The target is an IS110 family transposase from Gammaproteobacteria.

Target sequence: MSPVVGIDVAKRSFDLAIDLANSKYRTKAKLPNDPKGFQILQTWLQTHAQADSWIVMEATGTYHEALAEFVYGLGYRVCVLNRRRWRCMHAAS

Starting nanobody, numbered sequentially along its chain: QLQLVESGGGLVQAGGSMRLSCAASRNIIDYLMGWHRQAPGKQRELVAKILGDLPMYADSVKGRFTISRDNTKNTVYLQMNSLKVEDTAVYYCAAFDFPTREEYWGQGTQVTVSS

Structure prediction before any mutation:
Amino acid sequence: MSPVVGIDVAKRSFDLAIDLANSKYRTKAKLPNDPKGFQILQTWLQTHAQADSWIVMEATGTYHEALAEFVYGLGYRVCVLNRRRWRCMHAAS
Amino acid sequence: QLQLVESGGGLVQAGGSMRLSCAASRNIIDYLMGWHRQAPGKQRELVAKILGDLPMYADSVKGRFTISRDNTKNTVYLQMNSLKVEDTAVYYCAAFDFPTREEYWGQGTQVTVSS
Repeated sequence: MSPVVGIDVAKRSFDLAIDLANSKYRTKAKLPNDPKGFQILQTWLQTHAQADSWIVMEATGTYHEALAEFVYGLGYRVCVLNRRRWRCMHAAS
Repeated sequence: QLQLVESGGGLVQAGGSMRLSCAASRNIIDYLMGWHRQAPGKQRELVAKILGDLPMYADSVKGRFTISRDNTKNTVYLQMNSLKVEDTAVYYCAAFDFPTREEYWGQGTQVTVSS
């Protein structure tokens, strides 16, 4: 069962969580919401997530958009929650 | 404060079916909802989870168990078919809120599968 990665996005930072098979969660807090933080996220995802993992976040104005595009560009599956509706997308094939 | 209450557990013969319910005290659309289980002497393990309408399963239950939810009733279900003695455990409903990283757990319901 592939993990789900949650990202809590704010204007200047984001926090991470991932679910584990042993009913526990791993977290990482206060990554900068910029290219430096995106590089840290990429390494963290390579260590803890799987290629078919879903990356999920809430729509928060425009603050989440660059991050969503970044993880989608890495090939991950992305769901965005907007007004209590999940919008999920992944690269076909 | 989210409260979760499981129901539907009990004794069932191997090969039988059982449906567990998890009633939530408020809307659950934003949570990662899951069923976990703990057999005697074992660590608690994730059995099934659902994100929006995307269900995911542990390999040991895939094809036999179905997780679903009814957001109008704030309820998550676990339909368990083709039950095995190895499925005997206390089953817990859980909710995880990614923004706050808060976990919410029910008190559990016992499922006992007899041969």

All structures and binding changes here come from a model's predictions of each variant's interface, not from measurements.

## Design 1: D30->R

What does reversing a charge in the binder's CDR1, D30->R, do? It is predicted to improve binding. D30 rests on target L81 but sits near target E58, another negative side chain. R30 only grazes target E58, L81 and W86, so relief from repulsion is a likelier explanation than a strong new contact. Binder L32 also gains packing on target V4. This design becomes the current lead.

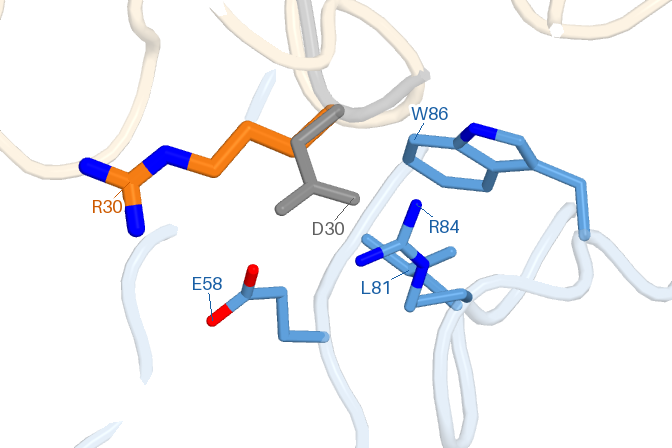
D30->R near target E58, L81, R84 and W86, with the old side chain gray, the new one orange and target residues blue. Dashes in these pictures mark polar contacts in a single prediction; a bond that most other predictions lack is treated as absent in the text.

## Design 2: L32->Y and G52->Y

Is there room for two tyrosines, L32->Y in CDR1 and G52->Y in CDR2? The pair is predicted to impair binding severely. In the current lead, L32 lies against target V4 and D19, while G52 just brushes target W86. The model cannot place the variant reliably, so there are no new contacts to explain the loss.

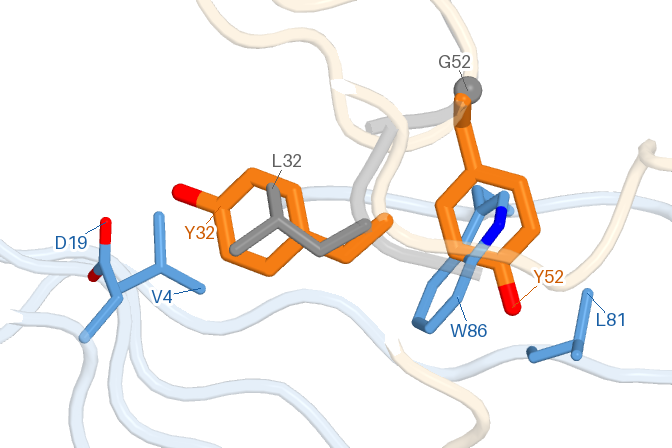
L32->Y and G52->Y overlaid on the earlier pose, with target V4, D19, L81 and W86.

## Design 3: L32->N and L51->R

What if two leucines turn polar, through L32->N in CDR1 and L51->R in CDR2? Predicted binding is greatly impaired. L32 covers target V4 and D19, and L51 nestles against target V56 and W86. Polar side chains may suit this largely hydrophobic surface poorly, but the variant's placement is uncertain and neither replacement can be singled out.

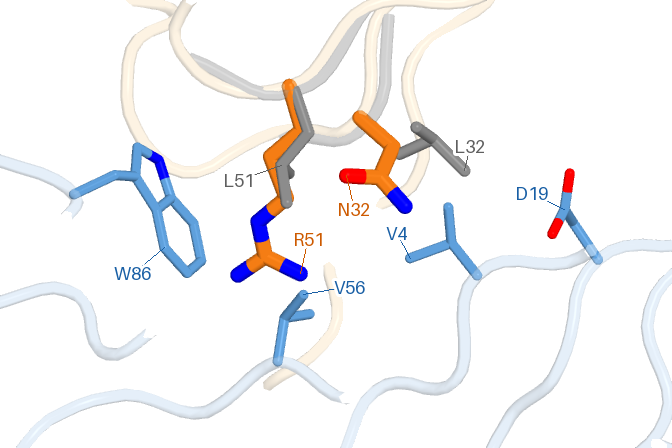
L32->N and L51->R overlaid on the earlier pose, with target V4, D19, V56 and W86.

## Design 4: L32->Y

How does L32->Y fare alone? It is predicted to impair binding sharply. Tyrosine keeps leucine's contacts with target V4 and D19 and adds a hydrogen bond to D19. Elsewhere, though, binder I29, L46 and K49 lose their packing on target W86, A21 and D19, respectively. The larger ring may unsettle the surrounding interface by more than a hydrogen bond can repay.

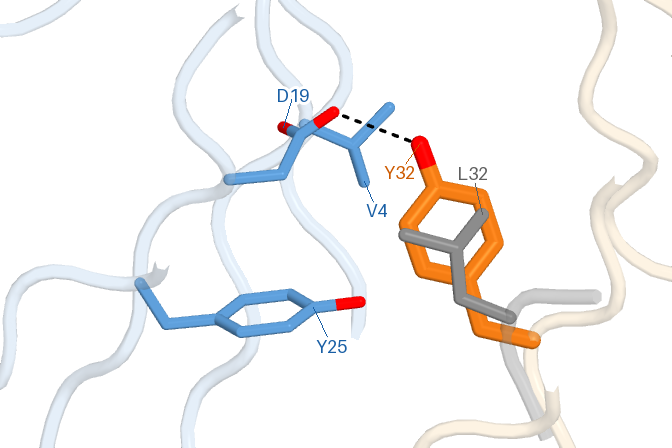
L32->Y beside target V4, D19 and Y25.

## Design 5: L32->Y and F98->I

Does pairing L32->Y with a smaller CDR3 residue, F98->I, change the picture? The model again predicts heavily impaired binding. Besides altering the contact with target V4 and D19, this removes a ring that spans target V4, G6, A17 and V56. No dependable arrangement emerges to show where the new side chains would sit.

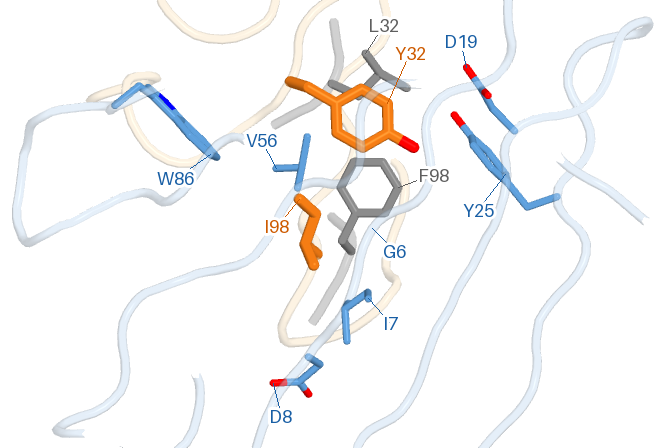
L32->Y and F98->I among target residues including G6, D19, Y25 and V56.

## Design 6: L51->Y and Y57->F

What comes of two aromatic replacements in CDR2, L51->Y and Y57->F? Together they are expected to impair binding greatly. The local contacts do not explain it: Y51 meets target V56 and W86 as leucine does, and F57, like tyrosine, hardly reaches target M1. Binder L32, R44 and L46 lose packing on target V4, S23 and A21, which suggests a wider shift in fit.

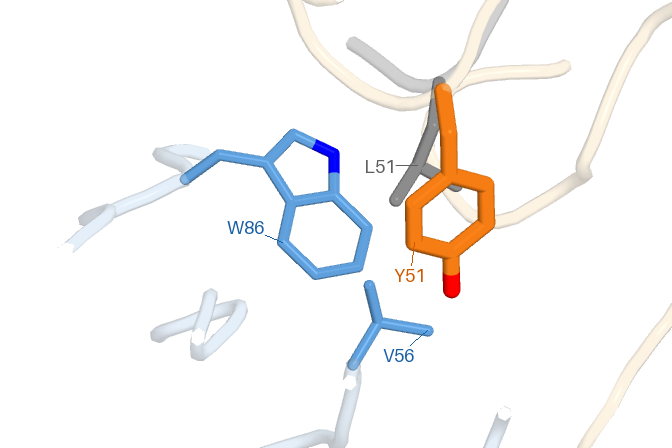
L51->Y beside target V56 and W86.

## Design 7: F96->V

Can a smaller hydrophobic residue serve in CDR3, with F96->V? This replacement is predicted to impair binding by a wide margin. F96 lies on target A17 and Y25, whereas valine holds no lasting contact, probably because it is too short. Binder F98 picks up target D19 and Y25, but the backbone hydrogen bond between binder L46 and target A21 disappears.

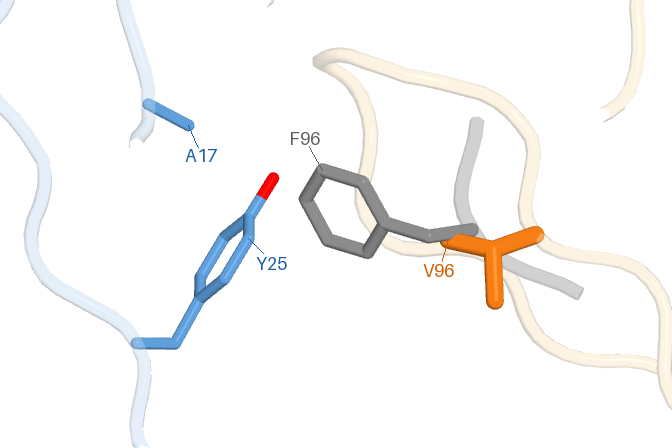
F96->V beside target A17 and Y25.

## Design 8: L54->M and F98->Q

What happens with L54->M in CDR2 and F98->Q in CDR3? Modelled binding is strongly impaired. M54 keeps leucine's contact with target W54 and adds target C88. Q98 retains target V56 but gives up V4, G6 and A17. A polar amide seems a poor match for that nonpolar patch, although this pair cannot settle which replacement is responsible.

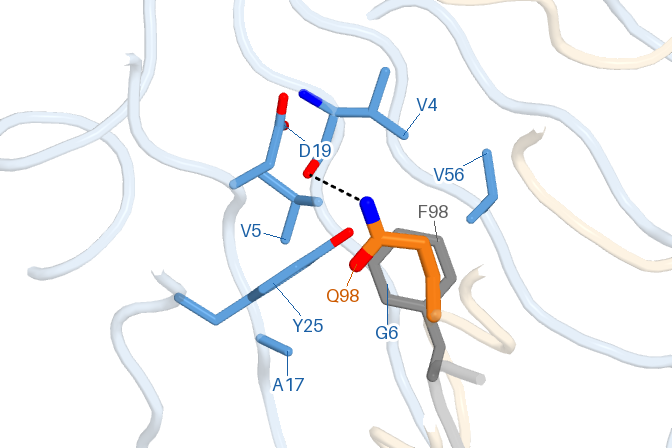
F98->Q with target residues including V4, G6, A17 and V56.

## Design 9: L32->T and F98->P

How do two compact residues, L32->T and F98->P, perform? They are predicted to impair binding severely. T32 leaves target V4 and D19 and only skims W86, while P98 keeps target V4 and V56 but misses G6 and A17. The binder's framework residues H36 and R44 also let go of target S23. The smaller side chains may underfill the interface, and proline may reshape CDR3.

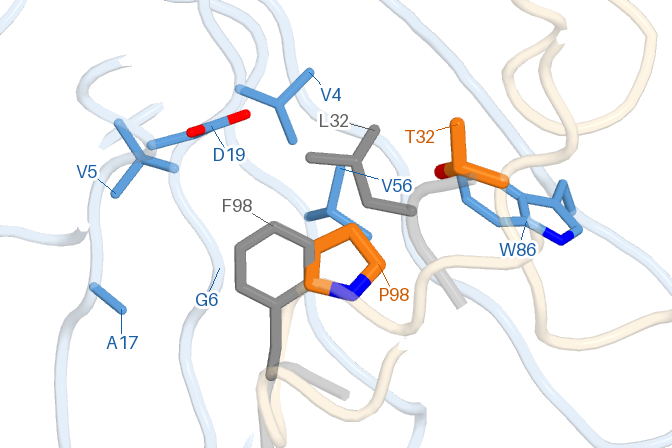
L32->T and F98->P with target residues including V4, D19, V56 and W86.

## Design 10: F98->I

What does F98->I do by itself? It is enough to impair predicted binding greatly. Isoleucine reaches target G6 and V56 but not V4 or A17, and binder L46 and W105 lose packing on target A21 and S23. Being hydrophobic is apparently not sufficient here: a broad, flat ring may cover the strand surface better, especially over a glycine, which has no side chain.

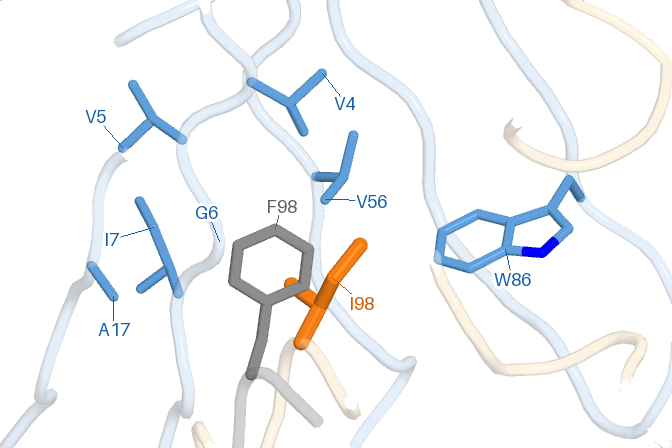
F98->I with target residues including V4, G6, A17 and V56.

## Design 11: G52->T

What does adding a small side chain in CDR2, G52->T, bring? It is predicted to impair binding, though less drastically than F98->I. Threonine turns glycine's glancing contact with target W86 into real packing. Meanwhile, binder I29 loses its packing on that tryptophan and binder L32 loses target D19. Other contacts are gained, so the cause is not clear.

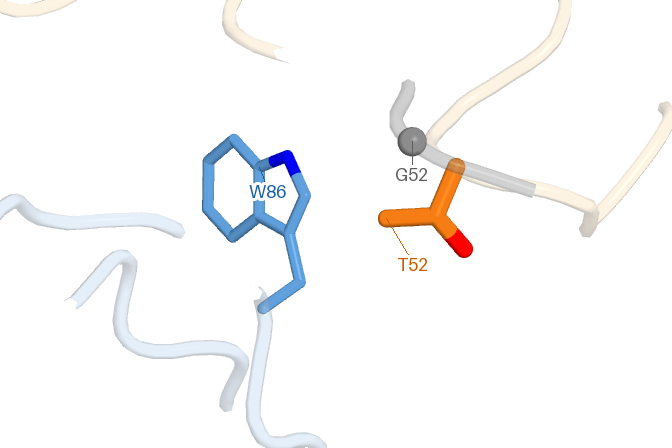
G52->T beside target W86.

## Design 12: Y57->R and R101->Q

Suppose CDR2 gains an arginine and CDR3 gives one up, through Y57->R and R101->Q: what follows? Computed binding is badly impaired, and the binder docks differently. R101 packs against target D15 and T27 and forms a salt bridge with D15, which neutral glutamine cannot make. Q101 merely brushes target W54 and R87, while position 57 trades a faint contact with target M1 for one with R83. Losing the salt bridge plausibly contributes.

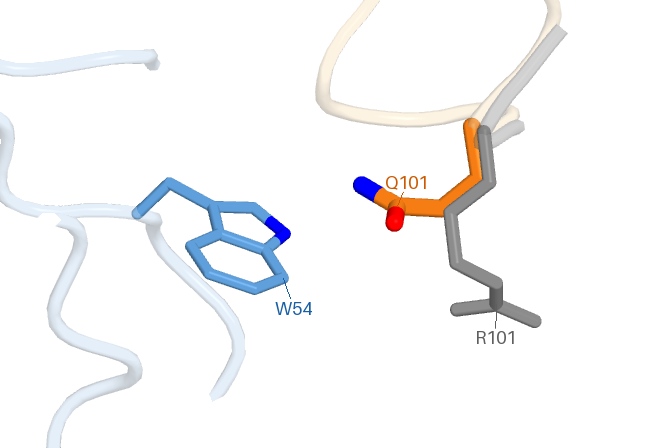
R101->Q near target W54, with the old binder overlaid on the new pose.

## Design 13: F96->Y

How much does one added hydroxyl, F96->Y, matter? It is predicted to impair binding greatly. Phenylalanine's packing on target A17 and Y25 dwindles to a light touch, and binder L32, L46 and F98 lose contacts too. Taken with the valine result, this suggests a site sensitive to both size and polarity.

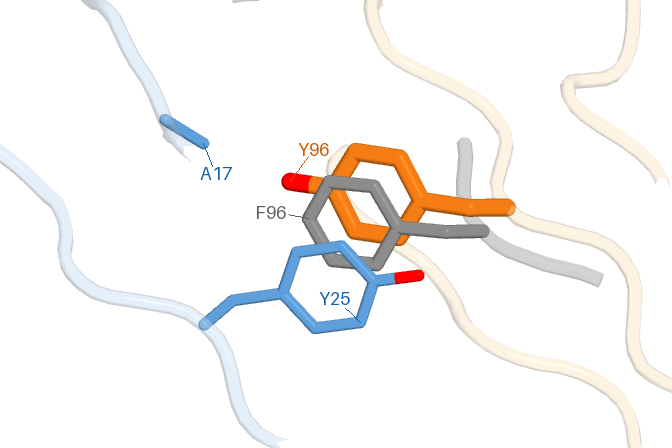
F96->Y beside target A17 and Y25.

## Design 14: F98->L and R101->G

What is the effect of F98->L and R101->G together in CDR3? A large impairment of binding is predicted, so D30->R remains the only replacement carried forward. Leucine keeps target V4, G6 and V56 but not A17. Glycine makes no stable contact, giving up target T27 and the salt bridge to D15. Either change could contribute.

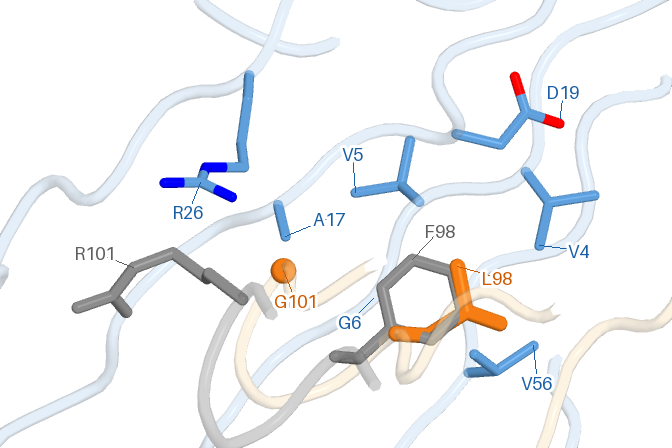
F98->L and R101->G with target residues including V4, G6, A17 and V56.

## Design 15: G52->Y and P99->R

How does the binder respond to G52->Y in CDR2 with P99->R in CDR3? The pair is predicted to improve binding, and both join R30 in the current lead. Y52 settles against target W86, which glycine scarcely reaches. P99 rests on target D8, whereas R99 forms a salt bridge with target E58. Binder R101 gains a salt bridge to target D8 and binder L51 gains target W54, although binder F98 loses target A17. Better charge pairing and aromatic packing may both help, but neither replacement is tested alone.

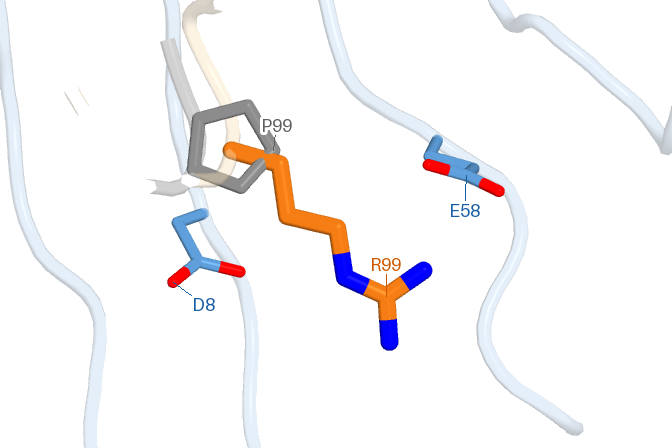
P99->R beside target D8 and E58.

## Design 16: M33->L

Does M33->L in CDR1 make a difference? Predicted binding is essentially unchanged. Neither methionine nor leucine makes a consistent contact with the target, which probably explains why this conservative swap is tolerated. The current lead keeps M33.

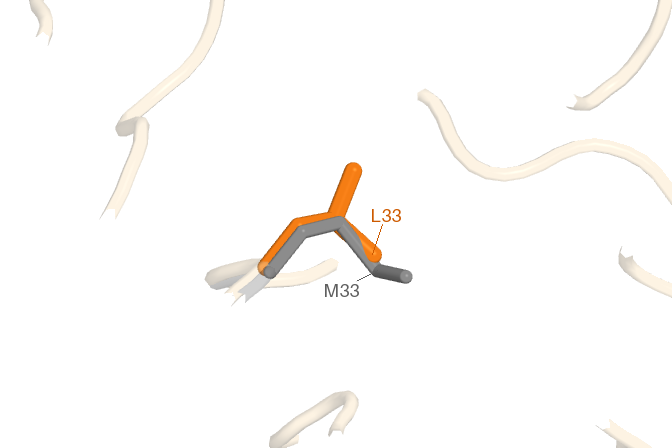
M33->L, with no target residue near enough to be drawn.

## Design 17: L32->Y

How does L32->Y behave now that Y52 and R99 are present? Once more it is predicted to impair binding severely, and it is dropped. Leucine still sits on target V4 and D19 in the current lead, while the tyrosine variant cannot be placed with confidence. The preference for leucine thus appears to hold in both backgrounds.

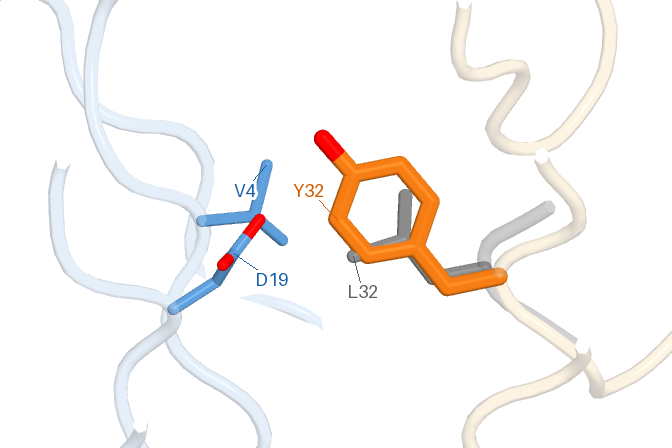
L32->Y beside target V4 and D19.

## What the predictions favor

The best overall is design 15, carrying D30->R, G52->Y and P99->R. It is predicted to bind far better than the starting nanobody, with a confidently modelled interface in which both R30 and R99 form salt bridges to target E58.

Final sequence: QLQLVESGGGLVQAGGSMRLSCAASRNIIRYLMGWHRQAPGKQRELVAKILYDLPMYADSVKGRFTISRDNTKNTVYLQMNSLKVEDTAVYYCAAFDFRTREEYWGQGTQVTVSS

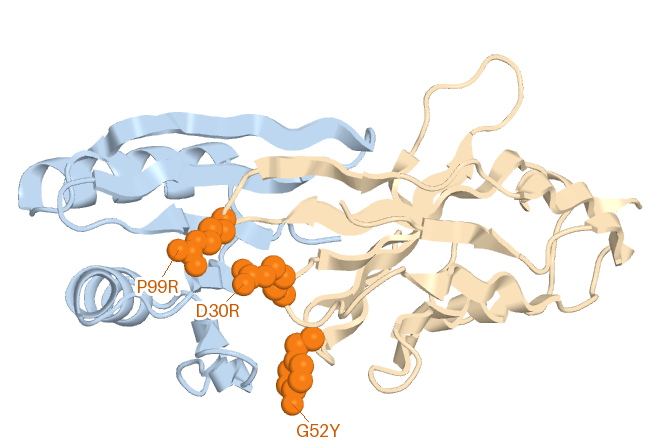
The whole final complex, with the target pale blue, the binder pale orange and side chains that differ from the start shown as orange spheres.

The predictions favor positive side chains facing the target's acidic residues: binder R30 and R99 at E58, R101 at D8 and D15, and K49 at D19. They also favor closely fitted hydrophobic side chains on the target's strands. That means leucine at binder position 32 against target V4 and D19, phenylalanine at 96 against A17 and Y25, and phenylalanine at 98 across V4, G6 and V56.

Binder L51 and Y52 cover target W86, though the evidence for them comes only from paired replacements. The binder's framework residues H36, R44, L46 and W105 hold the target loop around A21 and S23. They are never replaced here, but many designs with weaker predicted binding lose some of those contacts.

The predictions argue against a negative charge near target E58, tyrosine at binder position 32, valine or tyrosine at 96, threonine at 52 and smaller side chains at 98. Both designs that remove R101 also fare poorly, each alongside another replacement. Above all, an added hydrogen bond or packing contact is no guarantee of better predicted binding when the surrounding interface loosens.